Client: How can a small binder grip a site where greasy methionines and aromatic rings lie among polar groups and both kinds of charge? The target is an LSM domain-containing protein from Cytophagales.

Target: MGTRQLRLNDSVQIRKRIQEFVGKTISIVLTDNTAMFGVLEKADESKIVLKNMRMKNVSYTFDKIAEVYFDTNA

Starting minibinder: SNEVALDFQAKFKKKVSKDKLRKLARKFKRELRKKFPAEIHILVRRDKKGNGHIVTFLALVPKKDEKDVIKFTKDFFNKNAKPLGIKSRLVPD

Consultant: It has to cover nonpolar surface while giving buried polar groups partners. All structures and outcomes here are computed, with nothing measured in an assay. Each variant is compared with the template, the best design so far. Replacements are in the binder, and the residues they touch are the target's.

Client: What about Glu39 to Arg, Lys48 to Arg and Leu58 to Thr? Glu39 rests on Met53, loop residue Lys48 grazes Ala66 and Glu67, and Leu58 lies against Met36 and Phe37.

Consultant: This is a better predicted binder and becomes the template. Arg48 settles against Ala66 and Glu67 and hydrogen-bonds to the target's Thr31 backbone, as does binder Lys49. Thr58 takes over Met53 from position 39. Firmer loop anchoring may contribute.

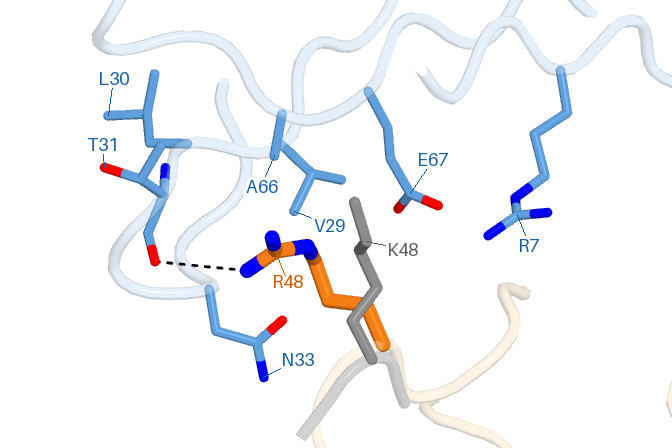
Lys48 to Arg near target Thr31, Ala66 and Glu67, with the old side chain gray, the new orange and the target blue. These views use one predicted model apiece and draw its polar contacts as dashes; the text follows the consensus of the predictions, so the two can differ.

Client: Take Arg22 to His, Leu43 to Ile and Arg48 to His. Arg22 brushes Gln5, Leu43 meets Tyr69, and Arg48 holds those loop contacts.

Consultant: The variant is a far poorer predicted binder. Ile43 adds Gln5 and Ser27, while His48 trades its contacts for a hydrogen bond to Asn33. Histidine may lack the reach.

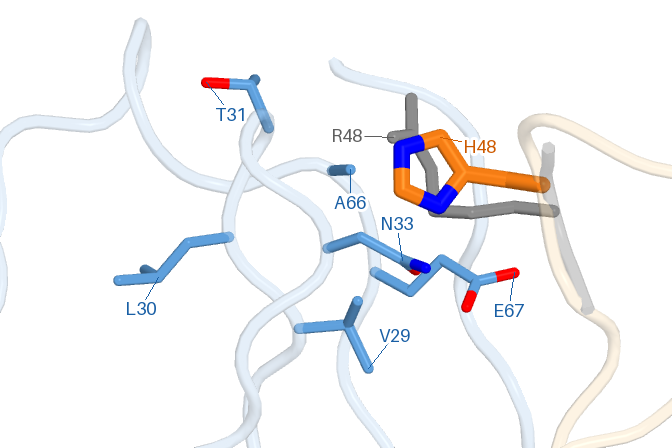
Arg48 to His near target Thr31, Asn33 and Glu67.

Client: And Asp19 to Tyr, Arg26 to Tyr and Arg45 to Thr? The first two are helix residues without steady contacts. Arg45, on the second strand, lies across Val29 and Tyr69 and hydrogen-bonds to Asn33's side chain and backbone.

Consultant: That gives a much poorer predicted binder. Thr45 keeps only Tyr69, and binder Lys49 lets go. Threonine is probably too short to bridge to Asn33.

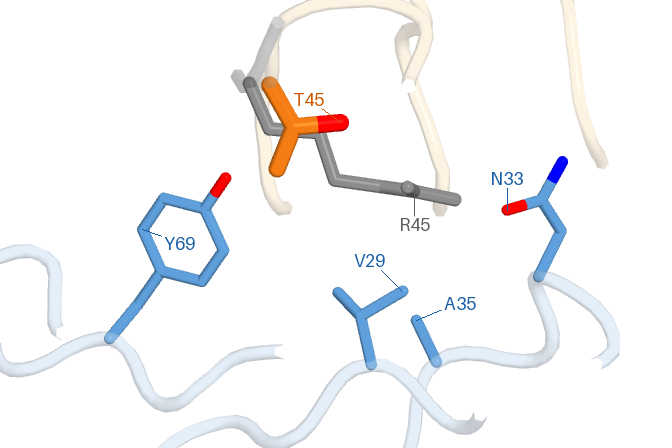
Arg45 to Thr near target Val29, Asn33 and Tyr69.

Client: Suppose we take Asp7 to Tyr, His41 to Lys and Arg45 to Leu. Asp7 skims Ala35, His41 bonds to Ser27 and meets Phe37, and Arg45 bridges as before.

Consultant: A poorer predicted binder results. Leu45 still covers Val29 and Tyr69, but the Asn33 and Thr31 hydrogen bonds from that region disappear. This may outweigh new packing by Tyr7 and Lys41.

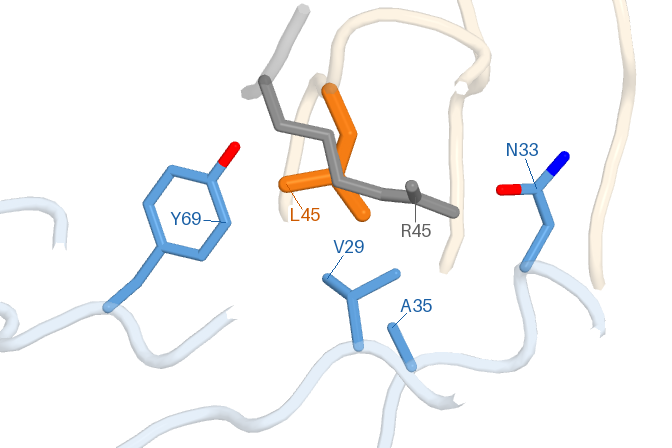
Arg45 to Leu near target Val29, Asn33 and Tyr69.

Client: How about Lys18 to Ala and Ile40 to Glu, which just reach Gln5 and Met53, respectively?

Consultant: It is about as good a predicted binder, so the template stays. Ala18 loses contact and Glu40 remains marginal. Both loop bonds to target Thr31 vanish, suggesting they are dispensable.

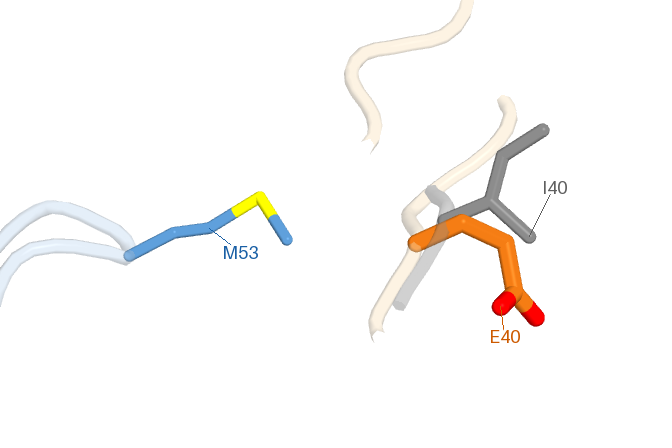
Ile40 to Glu near target Met53.

Client: Consider Leu43 to Pro, Val44 to Leu and Asp93 to Asn. Leu43 meets Tyr69, Val44's backbone bonds to Gln5, and Asp93 forms a salt bridge with Arg54.

Consultant: This is a far poorer predicted binder, with no reliable placement on the target. Proline lacks a backbone NH and may disrupt the strand, while asparagine removes the bridging charge.

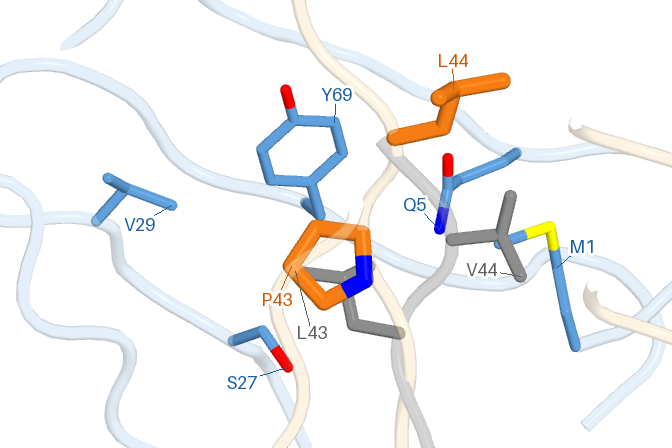
Leu43 to Pro and Val44 to Leu near target Gln5 and Tyr69.

Client: What of Lys18 to Ser and Arg89 to Phe? Lys18 brushes Gln5, and Arg89 grazes Thr34 and Met36.

Consultant: The pair makes a poorer predicted binder. Neither new residue holds a steady contact, and such small losses hardly explain it.

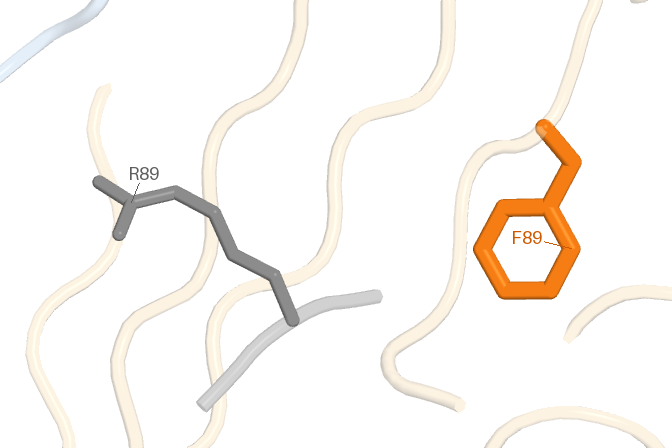
Arg89 to Phe, with the old binder laid onto the new pose and no target residue close enough to draw.

Client: And Arg45 to Val with Arg48 to Tyr? These arginines hold Val29, Asn33 and Tyr69, and Thr31, Ala66 and Glu67, respectively.

Consultant: It is a much poorer predicted binder, and its position is uncertain. Removing two long, charged hydrogen-bond donors plausibly unmoors this end.

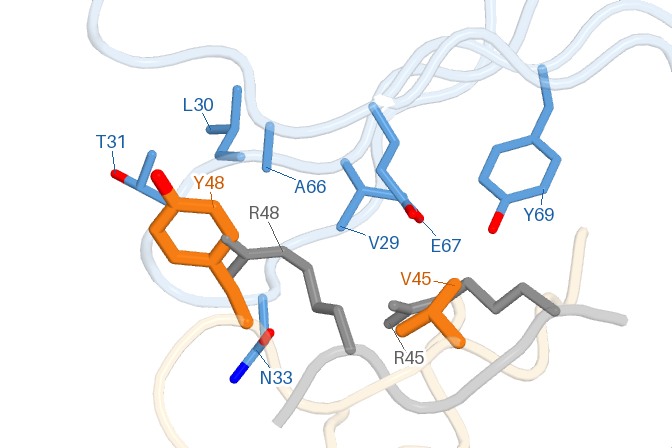
Arg45 to Val and Arg48 to Tyr near target Asn33, Glu67 and Tyr69.

Client: Take Asp19 to Gly, Thr56 to Ile and Arg89 to Glu. Asp19 has no steady partner, third-strand Thr56 sits against Ala35, and Arg89 grazes Thr34 and Met36.

Consultant: A far poorer predicted binder emerges, without a trustworthy pose. Glycine might loosen the helix, but no contacts are available to identify the cause.

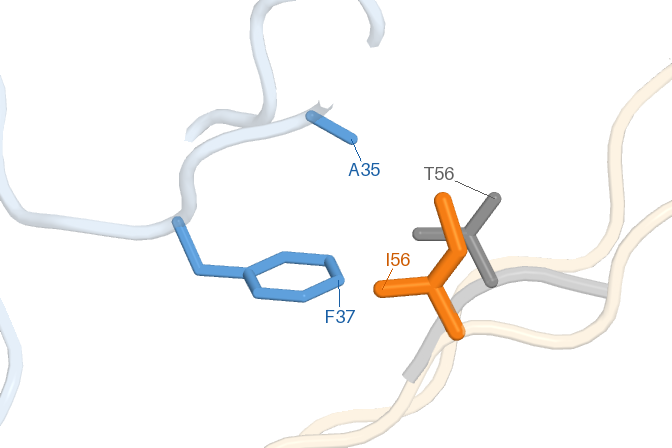
Thr56 to Ile near target Ala35 and Phe37.

Client: What about Leu43 to Lys and Arg45 to Ala? Both rest on Tyr69, with Arg45 also holding Val29 and Asn33.

Consultant: This is a much poorer predicted binder, with no dependable docking. Alanine cannot supply arginine's hydrogen bonds, and lysine may bring charge where nonpolar cover fits.

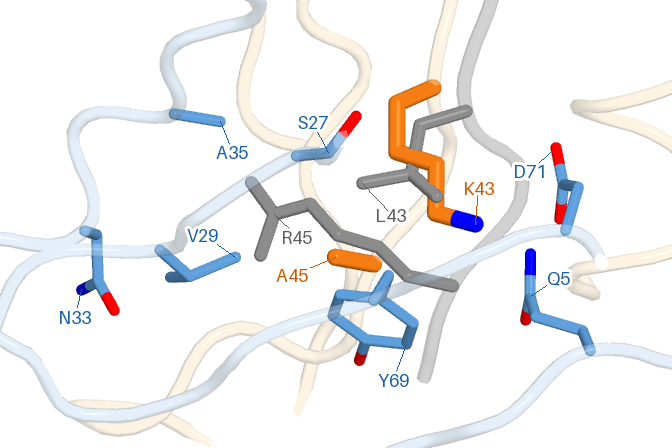
Leu43 to Lys and Arg45 to Ala near target Val29, Asn33 and Tyr69.

Client: And Thr56 to Phe with Asp93 to Lys, changing the partners of Ala35 and Arg54?

Consultant: That variant is a poorer predicted binder. Phe56 keeps Ala35, but Lys93 hardly reaches Arg54. Swapping a salt bridge for like charges is a likely cost.

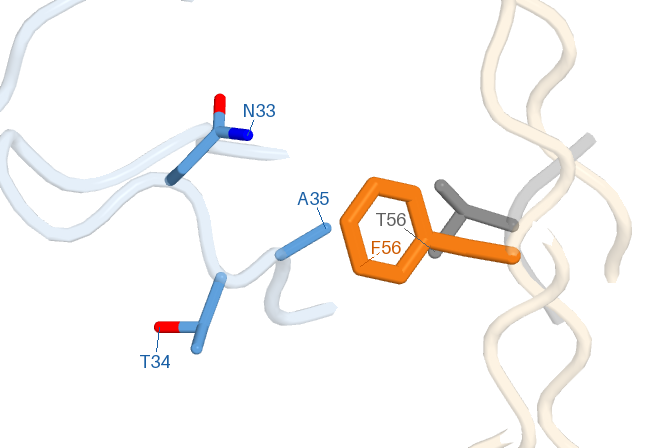
Thr56 to Phe near target Thr34 and Ala35.

Client: Consider His41 to Asn and Val91 to Glu. His41 contacts Ser27 and Phe37, while loop residue Val91 has no steady partner.

Consultant: This is a better predicted binder, and both replacements carry forward. Glu91 lies on Met36 and engages Arg54 through a salt bridge and a backbone hydrogen bond. Asn41 meets Phe37 and Met53, and binder Leu43 and Thr58 gain Phe37. Either the charge pairing or the closer packing could be responsible.

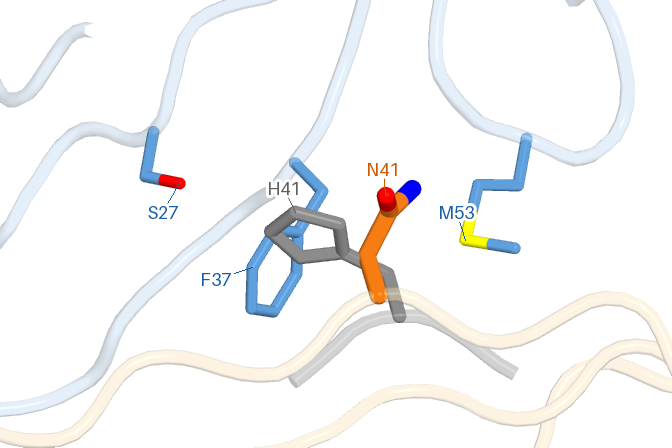
His41 to Asn near target Ser27, Phe37 and Met53.

Client: What of Ile42 to Val, Thr56 to Leu and Pro92 to Gln? Ile42 skims Phe37, Thr56 now meets Ala35 and Phe37, and Pro92's backbone bonds to Arg54.

Consultant: The result is a far poorer predicted binder that finds no convincing pose. Losing proline's stiffness might unsettle the tail beside Arg54.

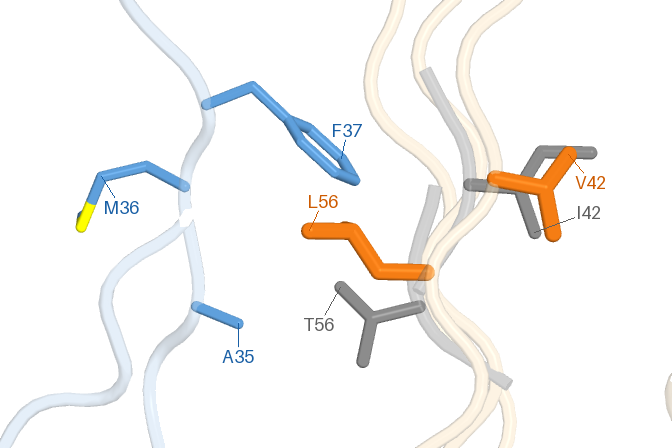
Thr56 to Leu and Ile42 to Val near target Ala35 and Phe37.

Client: Take Arg48 to Gln, Ile54 to Ala and Leu60 to Ile. Arg48 rests on Ala66 and Glu67, Ile54 brushes Asn33, and Leu60 grazes Met53 and Arg54.

Consultant: It is a much poorer predicted binder. Gln48 bonds to Leu30's backbone and Asn33, and Ile60 gains Met53, but binder Gln9 loses its Asn33 bond. The new contacts apparently cannot offset the losses.

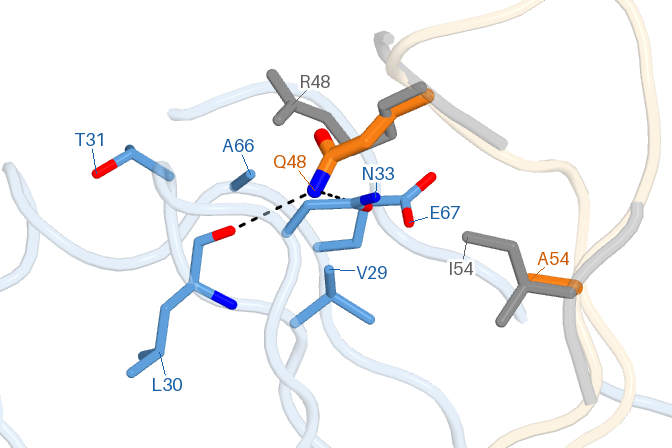
Arg48 to Gln and Ile54 to Ala near target Leu30, Asn33 and Glu67.

Client: And Arg22 to Glu, Glu31 to Lys and Thr56 to His? Arg22 brushes Gln5, Glu31 has no steady partner, and Thr56 meets Ala35 and Phe37.

Consultant: Together they make a better predicted binder, the new template. His56 lies against Thr34 and Ala35, and binder Lys18 bonds to Gln5. A polar ring may suit that partly polar patch, though the helix replacements could matter without touching the target.

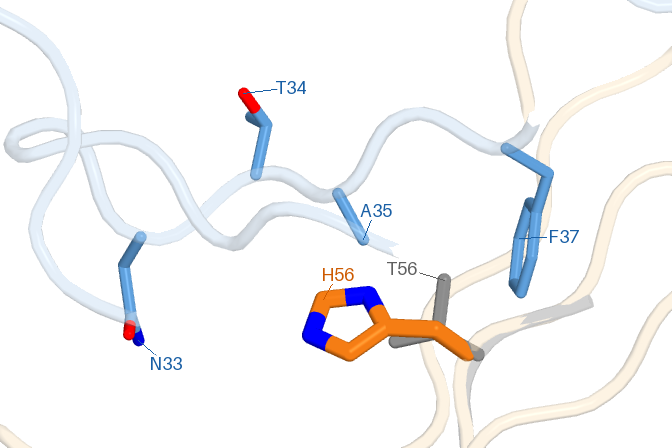
Thr56 to His near target Thr34, Ala35 and Phe37.

Client: How about Arg26 to Gln and Arg45 to Lys? Arg26 lacks steady contacts, while Arg45 still spans Val29, Tyr69 and Asn33.

Consultant: This is a far poorer predicted binder. Lys45 keeps Tyr69 and Asn33's backbone but loses Val29 and the side-chain bond, and binder Glu91 loses its salt bridge. Arginine's broad, forked tip seems to offer more than charge.

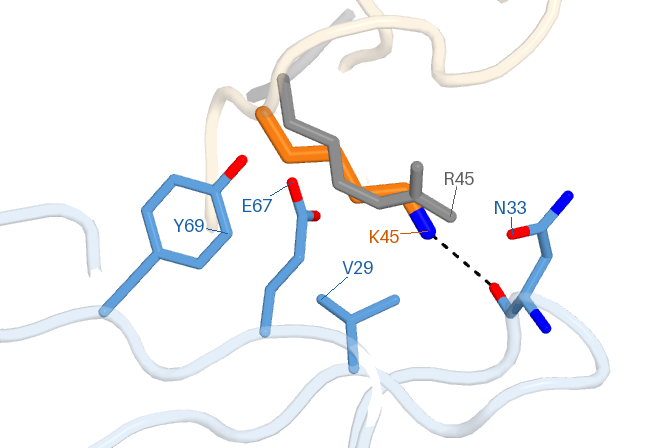
Arg45 to Lys near target Val29, Asn33 and Tyr69.

Client: What about Lys11 to Glu and Thr58 to Val? Lys11 just reaches Asn33, and Thr58 sits against Phe37 and Met53.

Consultant: They give a poorer predicted binder. Val58 keeps both contacts, yet binder Gln9 and Arg45 lose their Asn33 bonds, and binder Arg46 nears the like-charged target Arg7. The charge reversal may disturb that network.

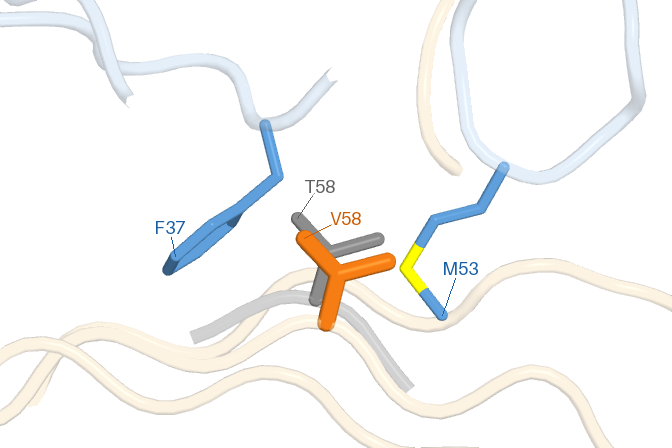
Thr58 to Val near target Phe37 and Met53.

Client: And Asp7 to Met with Lys18 to Leu? First-strand Asp7 now skims Met36, and Lys18 bonds to Gln5.

Consultant: This is a better predicted binder and is kept. Met7 nestles against Met36, while Leu18 gives up Gln5. A flexible nonpolar chain probably suits methionine better than a carboxylate does.

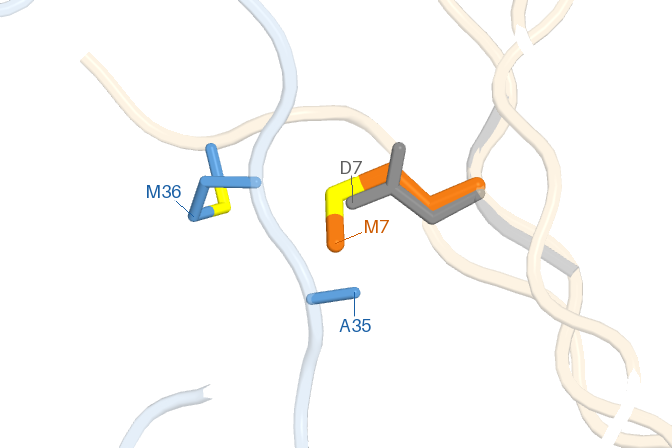
Asp7 to Met near target Ala35 and Met36.

Client: Which design leads overall?

Consultant: That one, a far better predicted binder than the start, with a confidently modelled interface: SNEVALMFQAKFKKKVSLDKLEKLARKFKRKLRKKFPARINILVRRDRKGNGHIVHFTALVPKKDEKDVIKFTKDFFNKNAKPLGIKSRLEPD

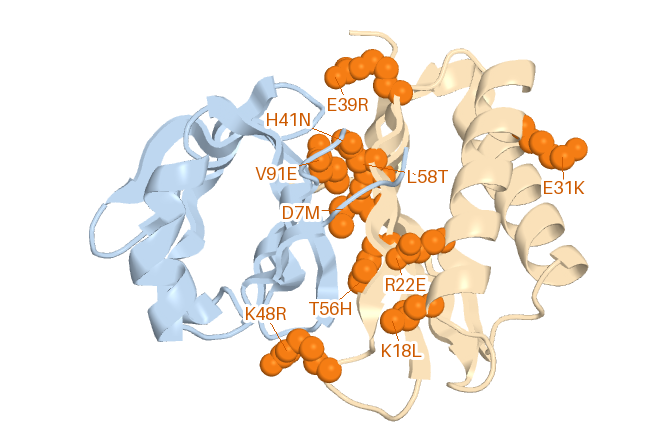
The final complex, target pale blue and binder pale orange, with side chains that differ from the start as orange spheres.

Client: So what does this target want?

Consultant: Since replacements came in groups, individual credit is inferred. The predictions favor binder Arg45 spanning target Val29, Tyr69 and Asn33, supported by binder Gln9, and Arg48 against target Ala66 and Glu67. They favor acidic binder residues 91 and 93, flanking Pro92, at target Arg54.

Between these anchors, they favor nonpolar Met7 and Leu43 over target Met36, Phe37 and Tyr69, compact polar Asn41 and Thr58 beside target Phe37 and Met53, and His56 at target Thr34 and Ala35. They argue against replacing either anchoring arginine, putting proline in the second strand, or facing target Arg54 with positive charge.